Interviewer: The target is tRNA 5-methylaminomethyl-2-thiouridine synthase from Bradyrhizobium, possibly one domain of it: MHIYQFHIAGLRPFHDREGMELPDAETAWAEALRLVRDIEGSLQPGESWSLDVVEDGTTIFRISLATEDLRIRRGSGPATTMTRSKTL

The starting binder is an antibody Fv: VH: EVQLVQSGAEVKKPGSSVKVSCKASGGSFGLLSISWVRQAPGQGLEWMGVILPLLGIINYAQKFQGRVTITADESTSTAYMELSSLRSEDTAVYYCARFYLDSMKLESWGQGTLVTVSS VL: NFMLTQPHSVSESPGKTVTISCTRSSGSIGSNYVQWYQQRPGSAPTTVIYENKNRPSGVPDRFSGSIDSSSNSASLTISGLKTEDEADYYCQSGDNSPPSAVFGGGTKLTVL

Modelled complex:
């Protein structure tokens, strides 16, 4: 049994002081994937986060997810002087 | 490996409130989702609600909306369920369990807390 | 908001096979995972099937779960019945928007 900490960076950060006692790194990876599924359900376009799995102070796994809201890039330039329909 | 240990049995008068505790160990409490389930004598399991502190999720079964309050104290790794305006029909064993949001399954059940409501 | 309906009781002889049904009242049974719990008197429930058909470690392979879309139901099948299988069995499903759980009414299995 080993202690694995699960730290989350991004919009809803979490610093894991307790850790989880798990038998091995494979089990810690499975737990990381489960946590990804929990967080993914609340994710909004343009948000990003990372999850670090730490064993004895060493990050052994990292999962990173980045999203882009490309609707914002359309029509997000300097003040548009034309009608509501967008052109180049 | 998450283990949930609940507070002891309680005897209550009708109209009062009860607050049952559920202390977690072996896991990172702030990352856990905890549900409460009750079982009246000789009856089936009844889901009451869920809390996940990380995502700010709290949801109650419609039957208990307005009477139940589920909270969590991360500093003590403890979840709480408070049921108000108690009636004799609220006599039950109250369980906490780890709730998984992806499958909605329940694991690592606490030992249960008998709450008896009698005059 | 849906209900799960189970038979109130079932009984069968040691060595035989029993099937416990769990019928969903509205929406598709396949929309959400179904779990099955075993509960003996005085004890908390324990999982025997999760995510429709998976067995936790330590649960014998004589326990199996299935989904039937045509009857809108889930089933727990226990083959090679043993007297130790005598217990209450609950199906449970839920929803994720918002997160919730729904239990069936429970089935008392008697092994005669």
């Amino acid at each position: 049994m080993h202690i694995y900490q699960f730290h989350i960076a991004g919009l809803r950060p979490f610093h894991d002081r307790e850790g989880m006692e798990l038998p091995d790194a494979e089990t810690a990876w499975a737990e990381a994937l489960r946590l990804v599924r929990d967080i993914e359900g609340s994710l909004q376009p343009g948000e990003s986060w990372s999850l670090d799995v730490v064993e004895d102070g060493t990050t052994i796994f990292r999962i990173s997810l980045a999203t882009e809201d490309l609707r914002i890039r359309r029509g997000s330039g300097p003040a548009t002087t034309m009608t509501r329909s967008k052109t180049l | 490996e998450v283990q949930l240990v609940q507070s002891g049995a309680e005897v209550k008068k009708p109209g009062s409130s009860v607050k049952v505790s559920c202390k977690a160990s072996g896991g990172s409490f702030g990352l856990l989702s905890i549900s409460w389930v009750r079982q009246a004598p000789g009856q089936g399991l009844e889901w009451m609600g869920v809390i996940l502190p990380l995502l700010g999720i709290i949801n109650y079964a419609q039957k208990f909306q307005g009477r139940v309050t589920i909270t969590a104290d991360e500093s003590t790794s403890t979840a709480y369920m408070e049921l108000s305006s108690l009636r004799s029909e609220d006599t039950a064993v109250y369980y906490c369990a780890r709730f998984y949001l992806d499958s909605m399954k329940l694991e690592s059940w606490g030992q249960g807390t008998l709450v008896t409501v009698s005059s | 908001n849906f209900m799960l309906t189970q038979p109130h009781s079932v009984s069968e002889s040691p060595g035989k096979t029993v099937t416990i049904s769990c019928t969903r009242s509205s929406g598709s049974i396949g929309s959400n995972y179904v779990q099955w719990y075993q509960q003996r008197p005085g004890s908390a429930p324990t999982t025997v099937i999760y995510e429709n058909k998976n067995r936790p470690s330590g649960v014998p392979d004589r326990f199996s779960g299935s989904i039937d879309s045509s009857s809108n139901s889930a089933s727990l099948t226990i083959s090679g019945l043993k007297t130790e299988d005598e217990a209450d069995y609950y199906c449970q499903s839920g929803d994720n928007s918002p997160p919730s759980a729904v239990f069936g009414g429970g089935t008392k299995l008697t092994v005669l």

Where do they meet?

Designer: Heavy-chain loops cover a hydrophobic target patch of Ile8, Phe14, Leu35 and Ile39, and the charged helix residues Glu31, Arg34, Arg37 and Asp38. Binder residues carry H: or L: for heavy or light chain, target residues have no prefix, and numbering is sequential along each chain. All structures and outcomes here are computed predictions, not measurements.

Interviewer: What does H:L31W do to binding?

Designer: Predicted binding falls sharply. H:Leu31, in CDR-H1, rests against Phe14, Met20 and Leu35, whereas tryptophan leaves no reliable binding arrangement. Its double ring is probably too large. The start remains the incumbent, our best design so far.

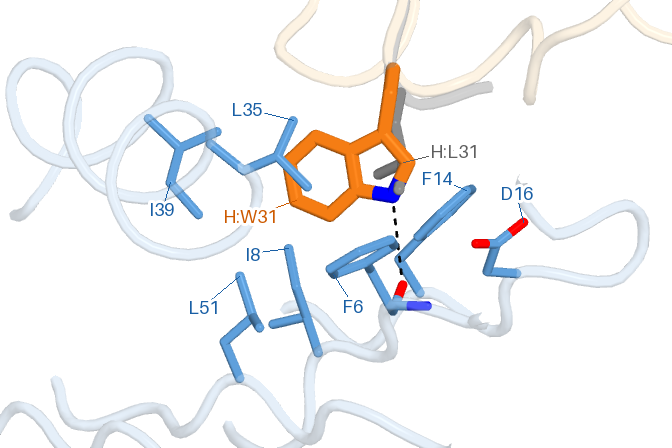
H:L31W near Phe14 and Leu35, with the old side chain gray, the new one orange and target residues blue. Each close-up shows one of several predicted models, with close polar atoms joined by dashes; the text goes by what most predictions agree on, which may be fewer bonds.

Interviewer: Does the H:D102Y variant lose affinity?

Designer: No, it gains predicted affinity and becomes the incumbent. This CDR-H3 position gives up its salt bridge to Arg37 but still lies against it, and both it and H:Leu101 gain backbone hydrogen bonds to Asp38. A better-seated loop may outweigh the lost charge pair.

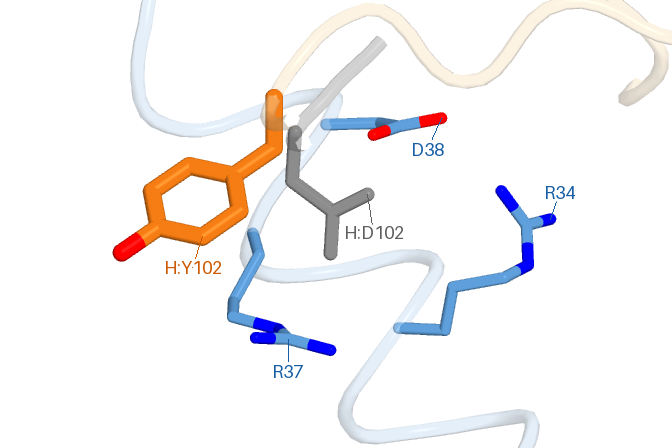
H:D102Y beside Arg34, Arg37 and Asp38.

Interviewer: Does H:L54W/H:R98Y weaken binding?

Designer: No, modelled binding looks unaffected, and the incumbent stays. In CDR-H2, H:Trp54 keeps leucine's contacts with Ile8, Phe14 and Ile39 and adds hydrogen bonds to the Arg12 and Pro13 backbone. In CDR-H3, H:Tyr98 trades the Glu31 salt bridge for a hydrogen bond to Arg34. Gain and loss may cancel.

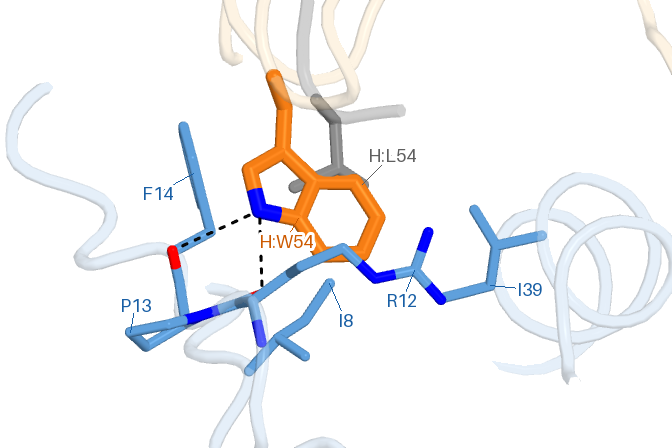
H:L54W among Ile8, Arg12, Pro13, Phe14 and Ile39.

Interviewer: Summarise the effect of L:K53S.

Designer: Predicted binding is unaltered, so it is not kept. Neither residue at this CDR-L2 position holds a steady contact with the target.

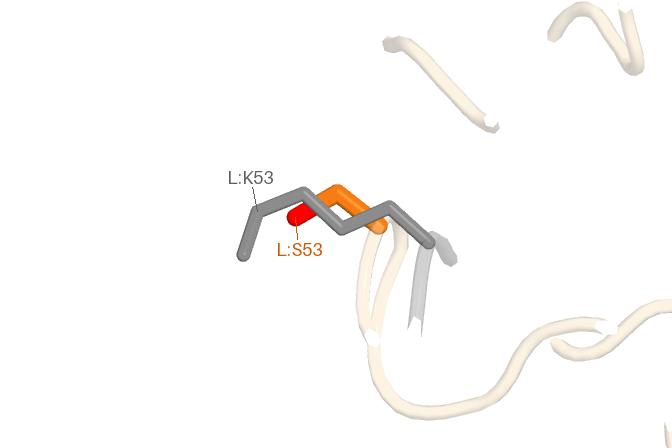
L:K53S, with no target residue close enough to draw.

Interviewer: Does H:G26M/H:L54D cost affinity?

Designer: Yes, the predicted loss is large. H:Gly26 in CDR-H1 only grazes Gly19, Met20 and Glu21, while H:Leu54 sits in the hydrophobic patch. The variant cannot be placed with confidence. Burying aspartate's charge is a plausible cause, though methionine may contribute.

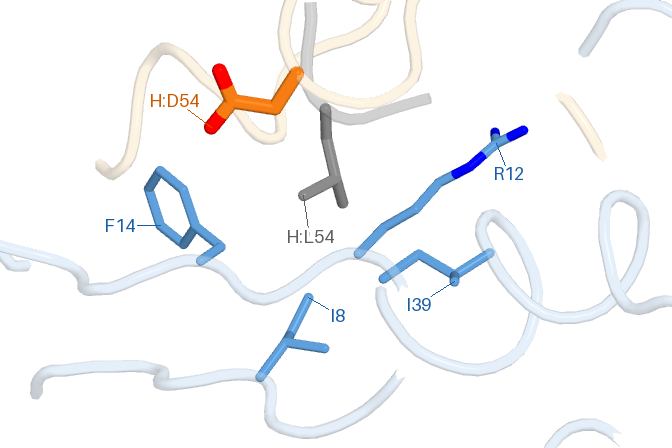
H:L54D among Ile8, Arg12, Phe14 and Ile39.

Interviewer: Is binding weaker with H:L55Y/L:E51R?

Designer: No, it is predicted to be similar, and neither mutation is kept. H:Tyr55 in CDR-H2 retains the Ile39 contact and hydrogen-bonds to the Arg12 backbone. In CDR-L2, L:Arg51 puts positive charge near Arg37, which glutamate only brushes. The binder also shifts, blurring the separate effects.

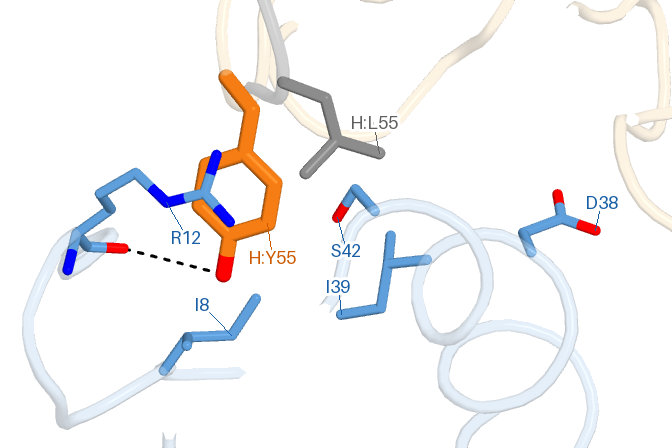
H:L55Y near Arg12, Ile39 and Ser42.

Interviewer: What follows from H:L54F/L:N96K?

Designer: Enhanced predicted binding, making this the incumbent. H:Phe54 keeps leucine's partners and also reaches Arg12, so a flat ring may fill the patch better. Position L:96 in CDR-L3 has no lasting contact before or after, although the mutations are not separated.

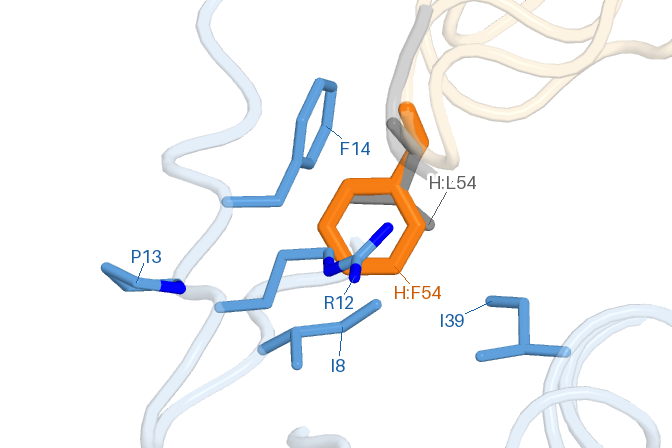
H:L54F among Ile8, Arg12, Phe14 and Ile39.

Interviewer: Does H:F29L lose affinity?

Designer: Yes, computed affinity drops. The backbone hydrogen bond from H:Phe29 to Glu18 disappears, as does the bond from framework H:Ser77 to Glu18. The ring may hold CDR-H1 in shape.

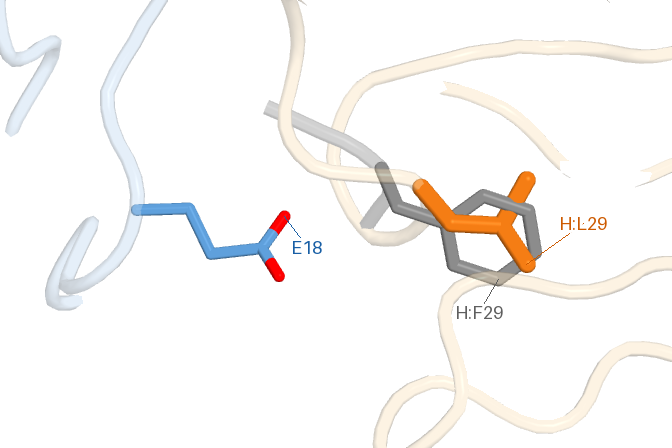
H:F29L near Glu18.

Interviewer: Does H:G27R/H:L55Y weaken binding?

Designer: Yes, severely, in the prediction. Where H:Gly27 skims the target, arginine pairs with Glu31 but approaches positive Arg34, and the backbone bond between H:Glu1 and Glu21 is lost. H:Tyr55 bonds to the Asp38 backbone but leaves Arg12 and Ile39. That tyrosine is tolerated in an earlier variant, so I suspect the arginine, without proof.

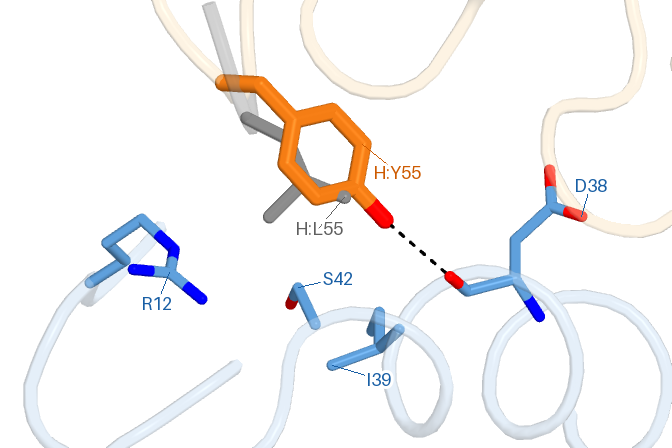
H:L55Y near Arg12, Asp38, Ile39 and Ser42.

Interviewer: Summarise the consequence of H:F54Y/L:P98R.

Designer: Expected binding is unaltered, and the incumbent stands. H:Tyr54 preserves the ring's contacts and adds a hydrogen bond to the Arg12 backbone, with no evident net benefit. Neither residue at L:98 in CDR-L3 engages the target steadily.

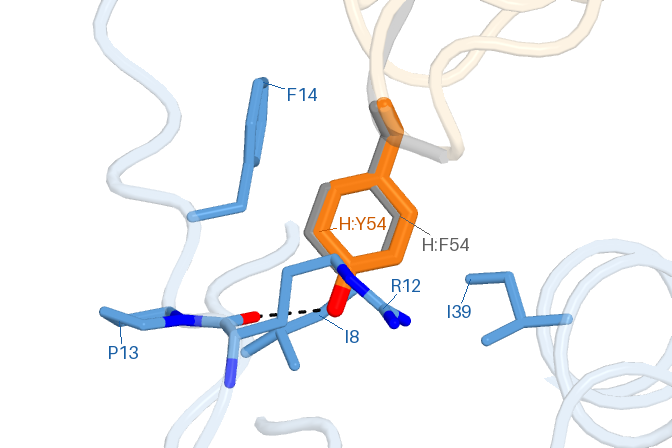
H:F54Y among Ile8, Arg12, Phe14 and Ile39.

Interviewer: Is affinity lost with H:L55W/H:I58T?

Designer: Yes, predicted affinity falls. H:Trp55 lies against Asp38 and Ile39 but drops leucine's Ser42 contact, and H:Phe54 loses Ile39. The bulky ring may displace its neighbour. Position H:58 has no steady contact either way, though it could act indirectly.

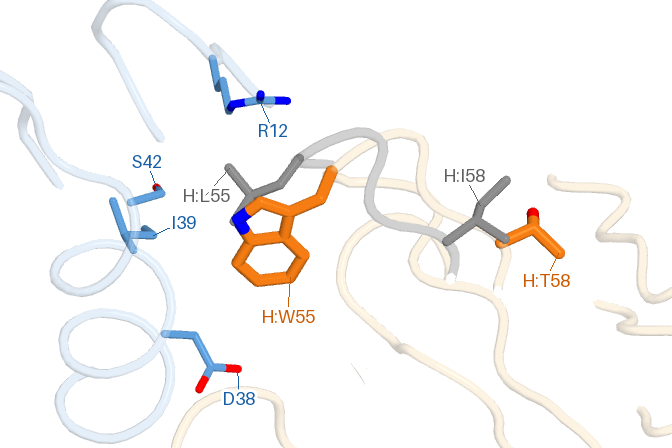
H:L55W/H:I58T with Arg12, Asp38, Ile39 and Ser42.

Interviewer: Does H:F54Y/H:Y100F weaken binding?

Designer: No, it strengthens predicted binding and becomes the incumbent. H:Tyr54 again bonds to the Arg12 backbone. In CDR-H3, H:Phe100 adds Asp38 to tyrosine's Arg34 contact, and H:Glu107 forms a salt bridge with Arg34, although H:Arg98 and H:Lys105 now sit near that positive charge. Dropping the hydroxyl at H:100 may let the loop settle closer, but neither mutation is tested alone.

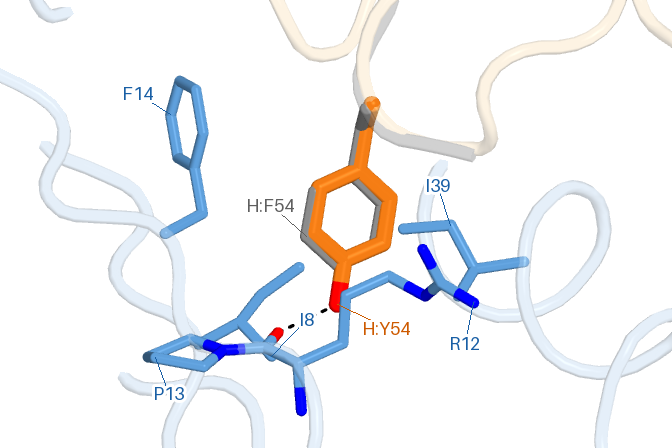
H:F54Y beside Arg12, Pro13, Phe14 and Ile39.

Interviewer: How does H:K105R/L:K53S affect binding?

Designer: Modelled binding is about the same, so neither is carried forward. Arginine at H:105 keeps a positive charge beside Arg34, and L:53 still makes no stable contact.

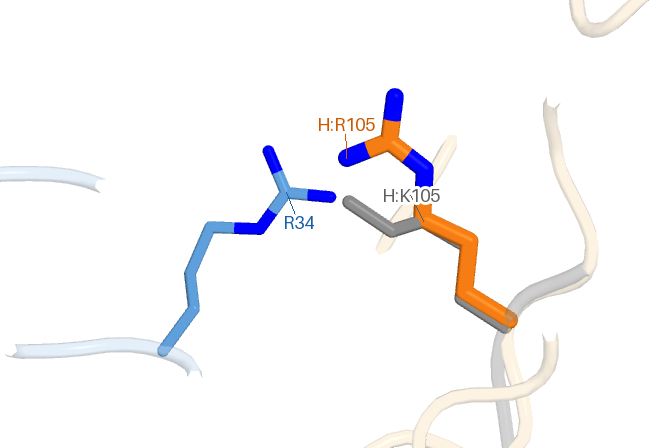
H:K105R near Arg34.

Interviewer: Does H:E107D give up affinity?

Designer: Yes, a loss is predicted. Aspartate is one methylene shorter and apparently cannot reach Arg34. The salt bridge goes, along with the contacts of H:Phe100 with Asp38 and H:Tyr102 with Arg34.

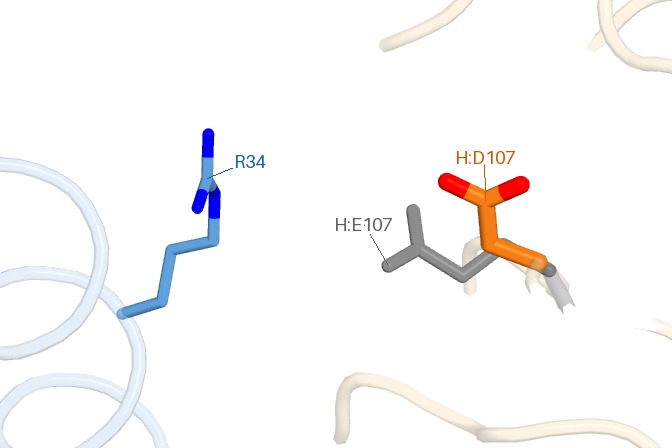
H:E107D near Arg34.

Interviewer: Does H:F100D/H:Y102W weaken binding?

Designer: Yes, it is predicted to. H:Asp100 gains a salt bridge to Arg34, but replaces ring packing on Asp38 with a like charge beside it. H:Trp102 keeps only Arg37, losing Arg34 and Asp38. With opposite charges adjacent on this helix, attracting one probably risks repelling the other.

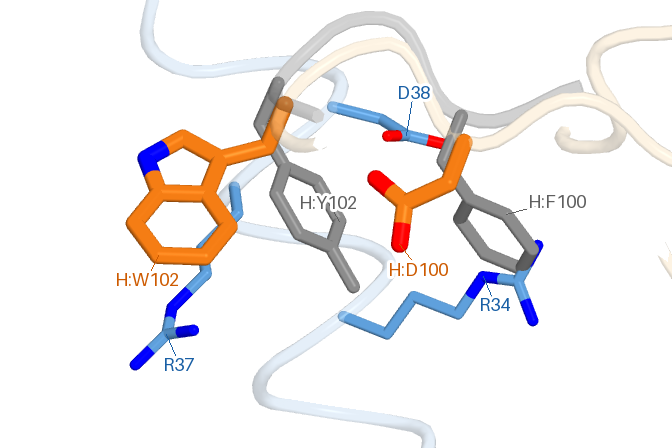
H:F100D/H:Y102W beside Arg34, Arg37 and Asp38.

Interviewer: Summarise the effect of H:F100Y/H:L101R.

Designer: Reduced predicted binding. H:Arg101 keeps leucine's Asp38 contacts and adds a hydrogen bond to Ser42, but H:Tyr100 loses Asp38, H:Tyr102 packs less widely, and the H:Glu107 salt bridge breaks. Either mutation could be unsettling the loop.

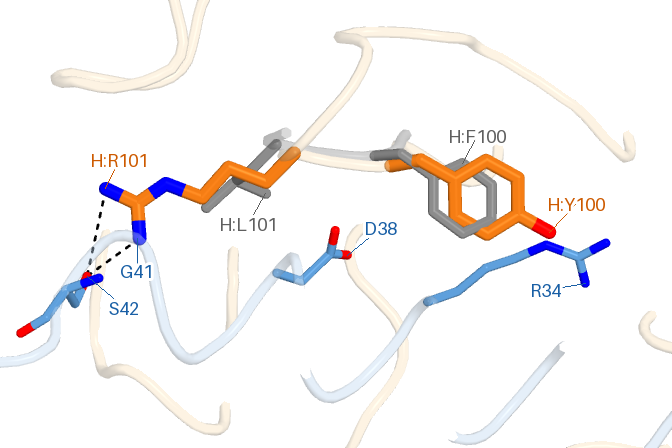
H:F100Y/H:L101R near Arg34, Asp38 and Ser42.

Interviewer: Which design is best overall?

Designer: The one carrying H:L54Y/H:Y100F/H:D102Y/L:N96K, predicted to bind far better than the start, with a confidently modelled interface: VH: EVQLVQSGAEVKKPGSSVKVSCKASGGSFGLLSISWVRQAPGQGLEWMGVILPYLGIINYAQKFQGRVTITADESTSTAYMELSSLRSEDTAVYYCARFFLYSMKLESWGQGTLVTVSS VL: NFMLTQPHSVSESPGKTVTISCTRSSGSIGSNYVQWYQQRPGSAPTTVIYENKNRPSGVPDRFSGSIDSSSNSASLTISGLKTEDEADYYCQSGDKSPPSAVFGGGTKLTVL

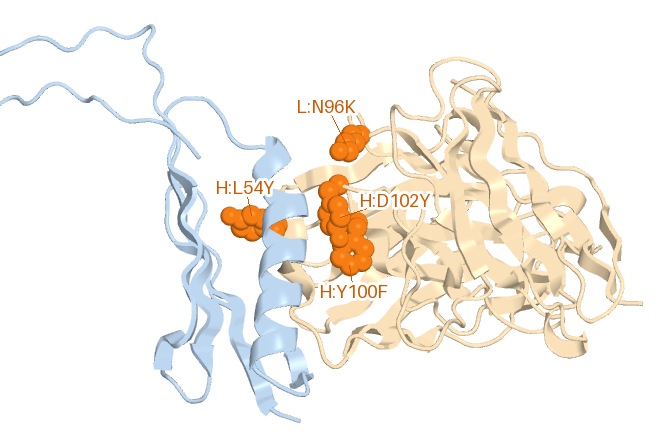
The final complex, with the target pale blue, the binder pale orange and side chains that differ from the start as orange spheres.

Interviewer: What does this target want from a binder?

Designer: On the hydrophobic patch, the predictions favor phenylalanine or tyrosine at H:54, with leucines at H:31 and H:55. Along the charged helix they favor uncharged packing by H:Phe100, H:Leu101 and H:Tyr102, flanked by salt bridges from H:Arg98 to Glu31 and from the long H:Glu107 to Arg34. They also favor keeping H:Phe29, which appears to support the bonds to Glu18. The light chain touches little beyond L:Glu51 pairing with Arg37.

They disfavor tryptophan at H:31 and a shorter acid at H:107. Less certainly, because these come from paired mutations, they argue against aspartate at H:54 or H:100, tryptophan at H:55 or H:102, arginine at H:101, and large replacements for H:Gly26 or H:Gly27.